# Reshaping a nanobody against an acetyltransferase

The target is an acetyltransferase from Alphaproteobacteria.

Target sequence: MSVLRFLPALRTRLYHLNSAAQRWYYRRIWKMDIGRDVRLSRSAKLDRTNPRGVHIGDATLVSFDAAILTHDFVGGRHVDTWIGSHCFIGARSMIMPGVRIGNHCIVGSGSVVTADVPDNCIVVGNPARILRQGIVTGRWGIRNPAFLARENIVAIDGRAYAETA

Starting nanobody: QVQLQESGGGLVQAGGSLRLSCAASGSVSSNDDMGWYRQAPGKQREFVAISQDDETKYAGSVKGRFTISRDNAKNTVYLQMNSLEPEDTAVYYCNVNKRGELYWGQGTQVTVSA

The predicted pose of the binder on its target:
Amino acid sequence: MSVLRFLPALRTRLYHLNSAAQRWYYRRIWKMDIGRDVRLSRSAKLDRTNPRGVHIGDATLVSFDAAILTHDFVGGRHVDTWIGSHCFIGARSMIMPGVRIGNHCIVGSGSVVTADVPDNCIVVGNPARILRQGIVTGRWGIRNPAFLARENIVAIDGRAYAETA
Amino acid sequence: QVQLQESGGGLVQAGGSLRLSCAASGSVSSNDDMGWYRQAPGKQREFVAISQDDETKYAGSVKGRFTISRDNAKNTVYLQMNSLEPEDTAVYYCNVNKRGELYWGQGTQVTVSA
Repeated sequence: MSVLRFLPALRTRLYHLNSAAQRWYYRRIWKMDIGRDVRLSRSAKLDRTNPRGVHIGDATLVSFDAAILTHDFVGGRHVDTWIGSHCFIGARSMIMPGVRIGNHCIVGSGSVVTADVPDNCIVVGNPARILRQGIVTGRWGIRNPAFLARENIVAIDGRAYAETA
Repeated sequence: QVQLQESGGGLVQAGGSLRLSCAASGSVSSNDDMGWYRQAPGKQREFVAISQDDETKYAGSVKGRFTISRDNAKNTVYLQMNSLEPEDTAVYYCNVNKRGELYWGQGTQVTVSA
């Protein structure tokens, strides 16, 4: 029976369909600005009070219970919060309203980001501080050299890392 | 409190060279990281180069053409820009990372004509 030979391909196809449906749901139902190839944990807390303020760039990953806030309840304001491309937003981190995070950034798990983060940075802590600048990331903030090399082979449009390496 | 003073920008023809300087004053030590970002018209500010922990790192678009160096005695960082291209036209900003807080200079314009 050839069914077992199709299981890995079927699981991959179902994963892509589910991921596309999730992005469609956030874009169409909530009107969030979600880029291509974004990965969102089911428990990620994207602010539904001001969903149009959510901006997530291409190939960014938002982990478990990470919160992207776009309203300041105490101050009574709705604002735009921006996360760039190729970022990793760590588990249980909090991106405060109005923060702009650049491209190729890593937010450490449990961090509270209260100020803007330039491109190519790692931030950690509460309040988050710049731990390192000048980092290189692939899709979803991955820094693993083998993955970065494979990304160049697999994804020609991953030229950002290949050209910078 | 940190103050940054950039200099060395200007107009140059493609293929030419410029050397930017950024002098830091105030409470800056040799352990604070110093670097360069740039912002072209209509674009977001992007990373160029960083000097940290006696290491240097560069954006891929400038690697091999730009060189960052540091004079710790003067608390000054330099960006030697060679083989300049029109795409390098931007306002160049110096920054200092002091214990996770970033300080920025006012920027210096670099214009590369074809």

All structures and changes in binding described here are computational predictions, not measurements.

## 1. What does D33Y do in CDR1?

Result: D33Y is predicted to be strongly deleterious relative to the starting design, our first reference.

The binder's Asp33 has no lasting contact with the target, yet with tyrosine there the nanobody cannot be placed reliably. No lost contact explains this, though the ring may be too bulky.

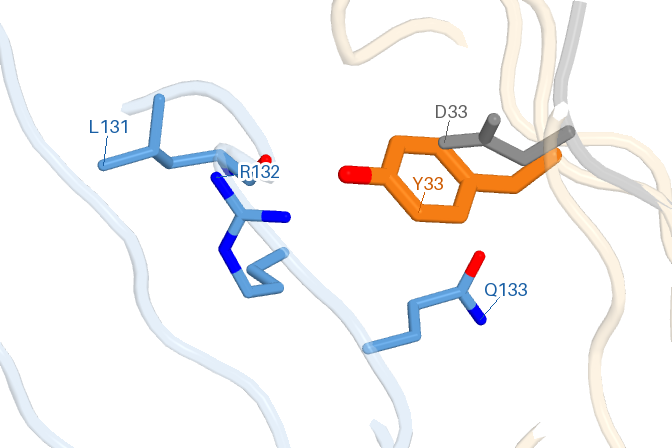
D33Y laid onto the earlier pose near target Leu131, Arg132 and Gln133, with the old side chain gray, the new one orange and target residues blue. In every panel, a dashed line is a polar contact in that particular model; the text counts only contacts that most of the models share.

## 2. How does E55G fare in CDR2?

Result: E55G scores above the starting design and becomes the reference.

Neither Glu55 nor Gly55 of the binder touches the target steadily, so contacts do not explain the gain. Removing a charge or allowing more backbone freedom may help the loop settle.

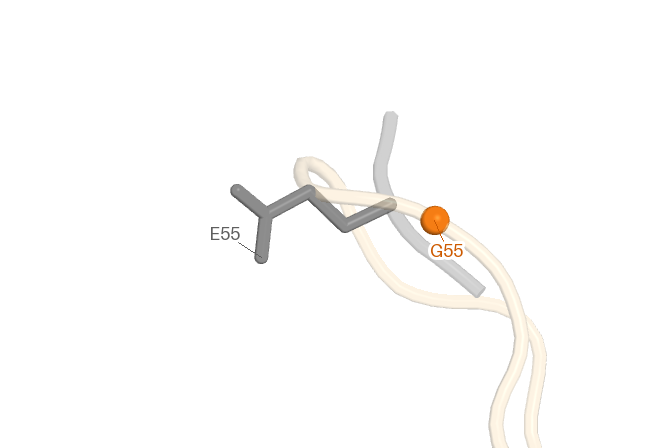
E55G, with no target residue near enough to be drawn.

## 3. What happens with Q52R?

Result: Q52R is predicted to be neutral and is not kept.

In CDR2, Gln52 hydrogen-bonds to the backbone of target Gln133. Arginine keeps that bond, adds one to the backbone of target Gly134 and lies against target Arg132 as the nanobody shifts. Bringing two positive charges together may cancel the benefit of the new contacts.

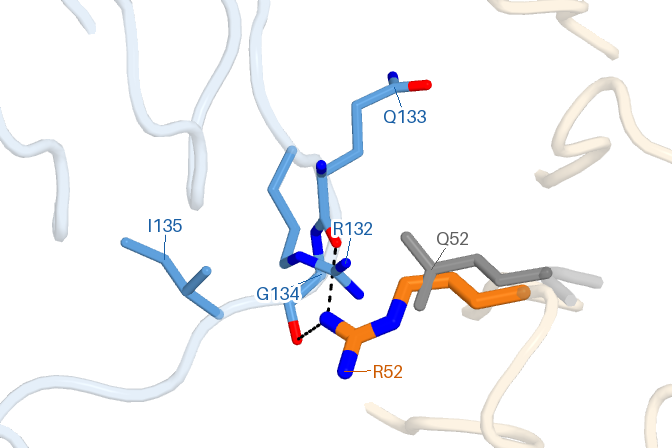
Q52R beside target Arg132, Gln133, Gly134 and Ile135.

## 4. What does L102F do in CDR3?

Result: The L102F mutant is expected to be a much weaker binder than the reference.

The binder's Leu102 rests against target Pro118 and Ile130, a nonpolar patch. Phenylalanine is also hydrophobic, but the mutant finds no dependable binding position. A flat, rigid ring may fit this patch less well than a branched chain.

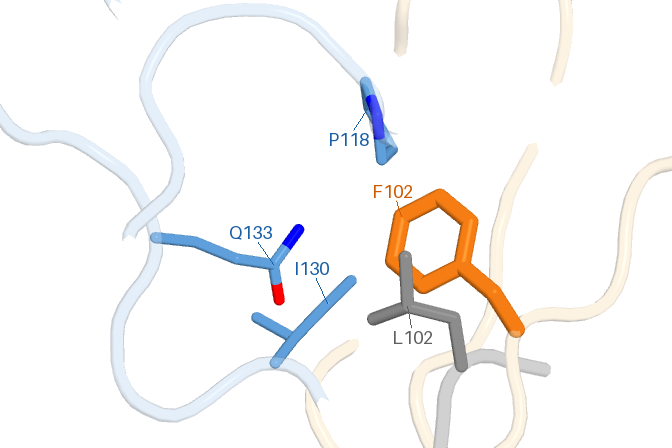
L102F with target Pro118, Ile130 and Gln133.

## 5. How does D54F+Y58H+N97L compare?

Result: D54F+Y58H+N97L scores far below the reference.

In the reference, CDR2's Asp54 forms a salt bridge with target Arg132, and its Tyr58 shares a backbone hydrogen bond with target Ile156. CDR3's Asn97 leans on target Ile130. The mutant's placement is uncertain, and this comparison cannot divide the blame among the replacements.

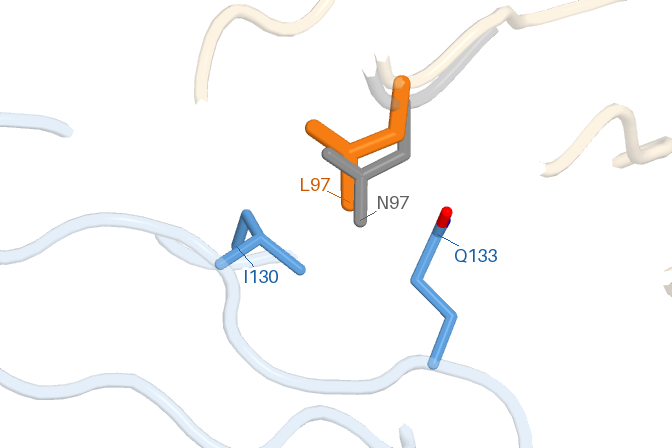
N97L laid onto the earlier pose, near target Ile130 and Gln133.

## 6. What is the effect of L102W?

Result: L102W is predicted to be highly deleterious.

Tryptophan puts the largest side chain where the binder's leucine met target Pro118 and Ile130, and no convincing complex emerges. As with phenylalanine, extra nonpolar surface seems no substitute for leucine's shape.

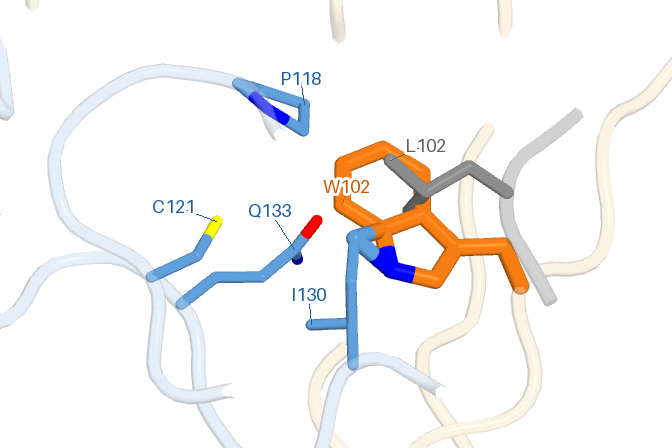
L102W with target Pro118, Cys121, Ile130 and Gln133.

## 7. What is the effect of Y58W?

Result: The Y58W mutant is expected to be a stronger binder, and the reference now carries E55G+Y58W.

The backbone hydrogen bond between binder Tyr58 and target Ile156 gives way to glancing contacts between Trp58 and target Arg159 and Tyr161. Elsewhere, binder Lys63 gains a salt bridge with target Glu163. The benefit may come from this local rearrangement more than from the ring's own light contacts.

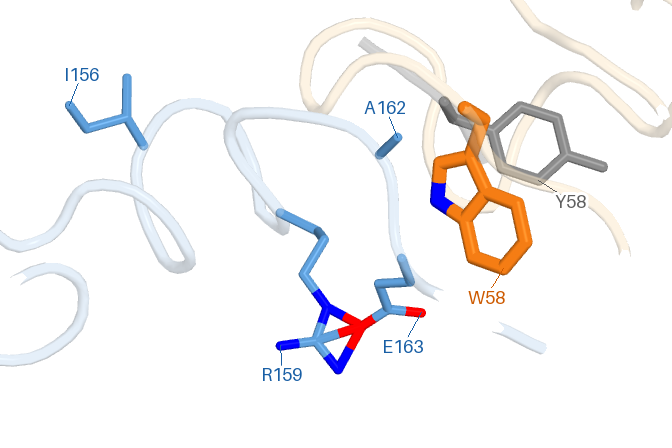
Y58W with target Ile156, Arg159, Ala162 and Glu163.

## 8. How does K57N fare next door?

Result: K57N scores below the reference.

The binder's Lys57 sits against target Gly134, close to the like charge of target Arg132. Asparagine removes that repulsion, hydrogen-bonds to the Gly134 backbone and touches target Asp157. However, the salt bridge from binder Lys63 to target Glu163 disappears, which may outweigh the local gains.

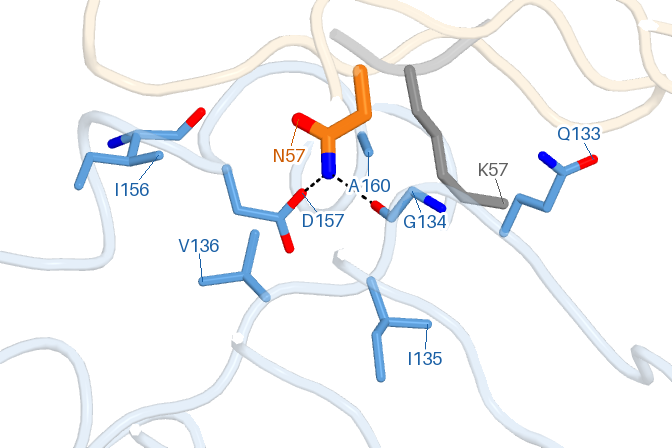
K57N among target residues including Gln133, Gly134 and Asp157.

## 9. What happens with L102M?

Result: L102M is predicted to be strongly deleterious.

Methionine is nonpolar and close to leucine in size, yet exchanging it for the leucine at target Pro118 and Ile130 leaves the binding geometry unresolved. Bulk alone therefore cannot explain this position, and leucine's branching may be what matters.

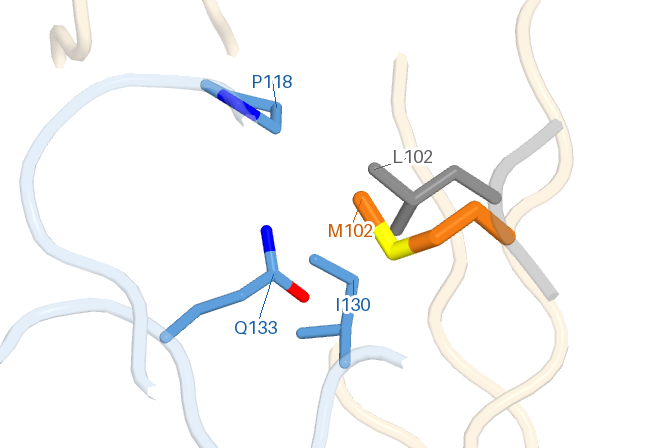
L102M with target Pro118, Ile130 and Gln133.

## 10. What does I50L+Q52P+W58D do to CDR2?

Result: I50L+Q52P+W58D is expected to give a far weaker binder.

Binder Leu50 keeps isoleucine's contact with target Gln133, but Pro52 loses the hydrogen bond to that residue's backbone. Binder Asp58 gives up tryptophan's light touch on target Arg159 and Tyr161. The nanobody shifts, and its Lys63 parts from target Glu163. Any of these losses could contribute.

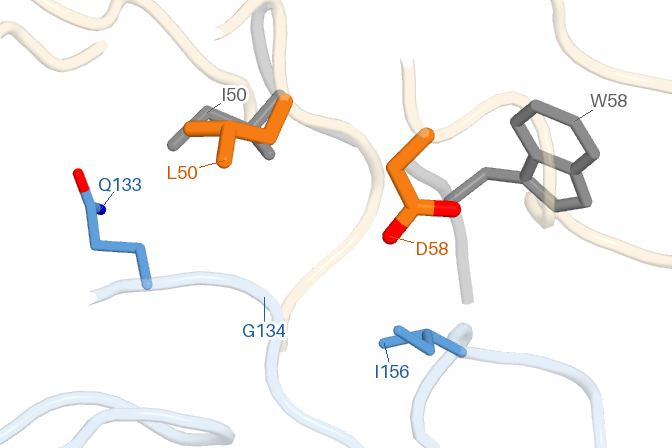
W58D and I50L, with the old binder laid onto the new pose, near target Gln133, Gly134 and Ile156.

## 11. How does L102Y compare?

Result: L102Y scores far below the reference.

Tyrosine brings a ring and a polar hydroxyl to the spot where leucine covered target Pro118 and Ile130. The nanobody has no trustworthy placement, again suggesting that this patch selects for leucine's shape.

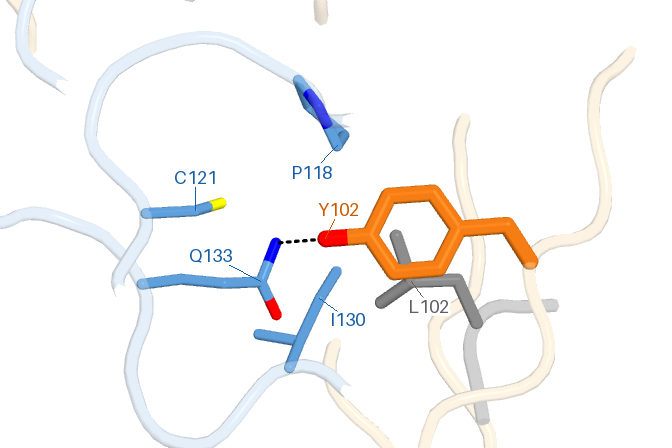
L102Y with target Pro118, Cys121, Ile130 and Gln133.

## 12. What does D54F do alone?

Result: D54F is predicted to be highly deleterious by itself.

Phenylalanine cannot replace the salt bridge from binder Asp54 to target Arg132, and the complex becomes uncertain. That charge pair appears important. This replacement could account for mutant 5, although that does not show its companions were harmless.

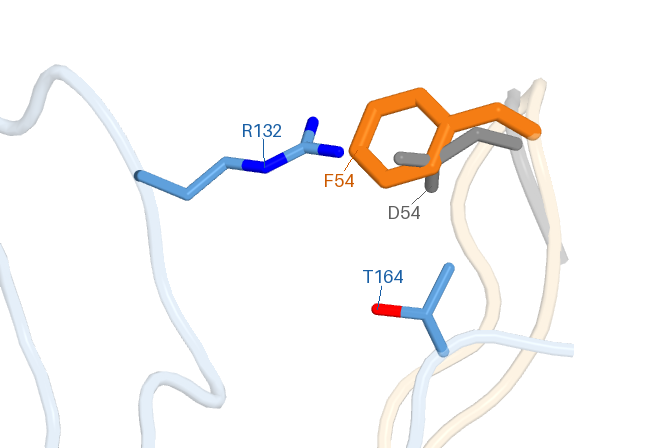
D54F laid onto the earlier pose, near target Arg132 and Thr164.

## 13. What is the effect of Q52N?

Result: The Q52N mutant is expected to be a much weaker binder.

The shorter amide still hydrogen-bonds to the backbone of target Gln133, so its own contacts do not explain the drop. Elsewhere, binder Lys57 no longer lies near target Arg132, and binder Lys63 loses its salt bridge with target Glu163. Keeping the bond with a shorter side chain may pull on neighboring residues.

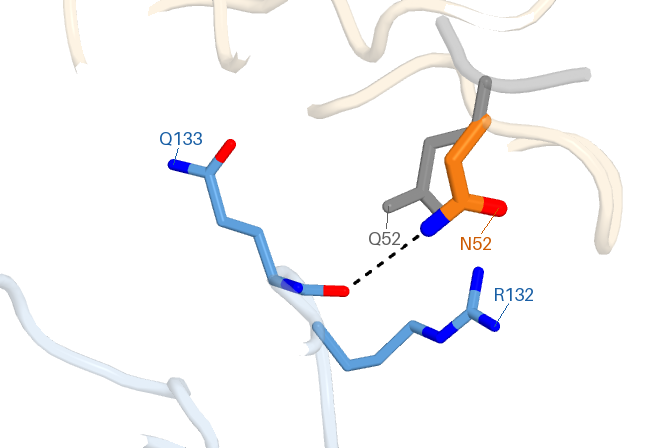
Q52N with target Arg132 and Gln133.

## 14. How does D53Y+K98W+G100D fare?

Result: D53Y+K98W+G100D scores far below the reference.

Beforehand, binder Asp53 forms a salt bridge with target Arg132, binder Gly100 pairs backbone to backbone with target Ile130, and binder Lys98 has no persistent contact. The mutant cannot be positioned with confidence. Losing the charge pair or glycine's flexibility could be responsible, but neither is tested separately.

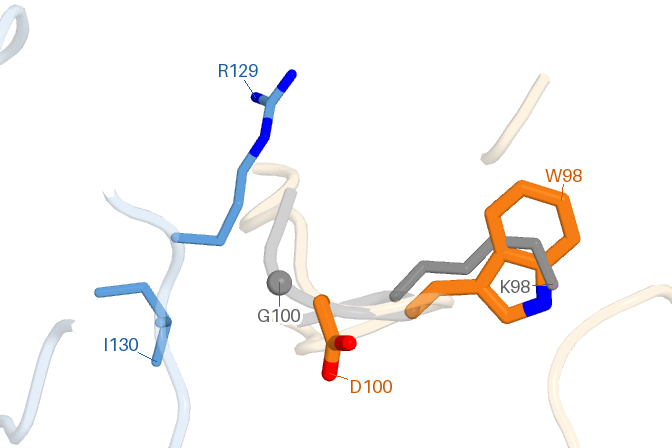
G100D and K98W with target Arg129 and Ile130.

## 15. What happens with K57L?

Result: K57L is predicted to be strongly deleterious.

Leucine replaces the lysine lying against target Gly134 and removes its charge near target Arg132, yet no reliable complex results. Together with K57N, this suggests that relieving the repulsion is not enough, and that a nonpolar side chain suits this site less than a polar one.

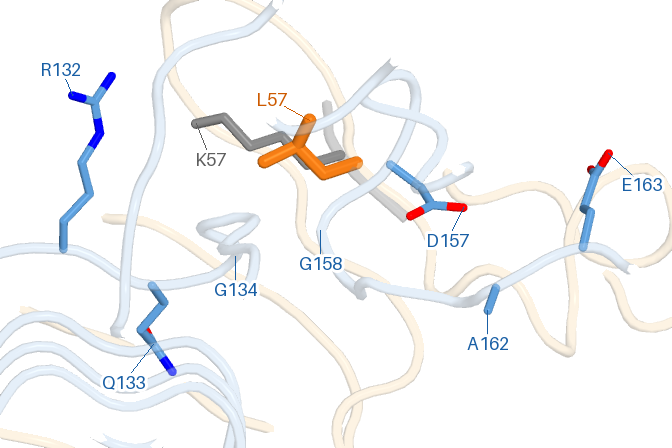
K57L among target residues including Arg132, Gly134, Asp157 and Glu163.

## 16. What does N97D do in CDR3?

Result: N97D is expected to give a far weaker binder.

Binder Asn97 lies against target Ile130. Aspartate has nearly the same shape, but the mutant lacks a well-defined binding position. A negative charge beside a nonpolar side chain may be costly, as may losing the amide's ability to donate hydrogen bonds.

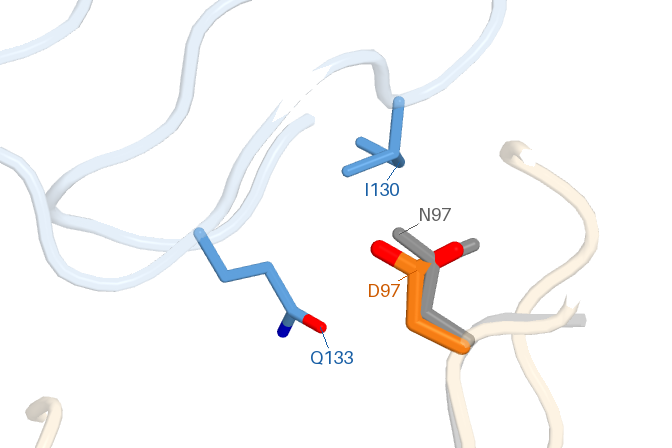
N97D laid onto the earlier pose, near target Ile130 and Gln133.

## 17. How does Q52R+K57N+K98V compare?

Result: Q52R+K57N+K98V is predicted to be beneficial and becomes the reference.

Binder Arg52 again keeps the bond to the target's Gln133 backbone, adds one to Gly134 and lies against Arg132. Binder Asn57 leaves lysine's place near target Arg132 and Gly134 and only grazes Glu163. Binder Val98, like the lysine before it, makes no stable contact. As the nanobody shifts, its Ile50 reaches target Gly134 and its Leu102 reaches target Gln133, while its Lys63 loses the bridge to target Glu163.

Alone, Q52R was neutral on an earlier reference and K57N was deleterious. Perhaps removing the lysine's charge makes an arginine easier to accommodate near target Arg132, but K98V is never isolated, so the credit belongs to the combination.

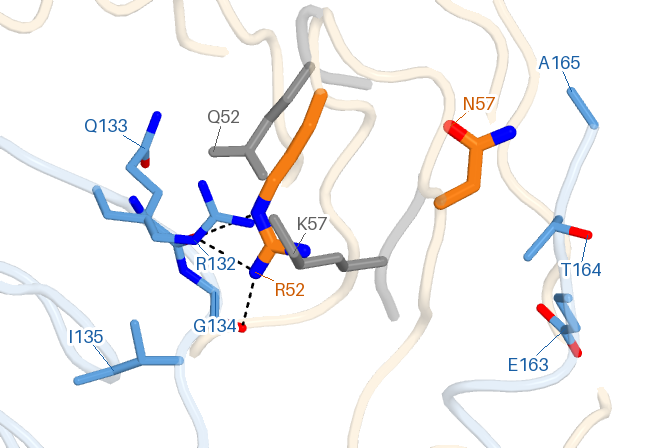
Q52R and K57N with target residues including Arg132, Gln133, Gly134 and Glu163.

## The final design

The best design carries Q52R+E55G+K57N+Y58W+K98V. It scores far above the start, and its interface is predicted with moderate confidence.

Final sequence: QVQLQESGGGLVQAGGSLRLSCAASGSVSSNDDMGWYRQAPGKQREFVAISRDDGTNWAGSVKGRFTISRDNAKNTVYLQMNSLEPEDTAVYYCNVNVRGELYWGQGTQVTVSA

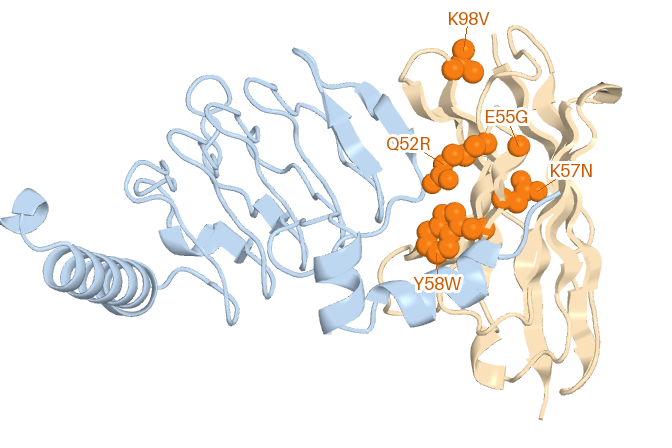
The whole final complex, with the target pale blue, the binder pale orange and side chains that differ from the start as orange spheres.

## What this target wants from a binder

The predictions favor a close nonpolar fit around target Pro118 and Ile130. Binder Leu102 touches both, with framework Tyr37 and Trp104 also covering Pro118. Binder Phe47 and Ile50 extend the packing to target Asn120, Gln133 and Gly134.

They also favor hydrogen bonds to the target's exposed backbone: from binder Asn97 and Gly100 to Ile130, from binder Arg52 to Gln133 and Gly134, and from binder Trp58 to Gly134. In the final model, that tryptophan also rests against target Val136, Ala160 and Tyr161. Acidic side chains meet the target's arginines, binder Asp54 pairing with Arg132 and binder Glu101 with Arg129.

On the binder, the predictions argue against aromatics or methionine at 102, tyrosine at 33, asparagine at 52, phenylalanine at 54, leucine at 57 and aspartate at 97. They favor glycine at 55, tryptophan at 58, and Arg52, Asn57 and Val98 introduced together.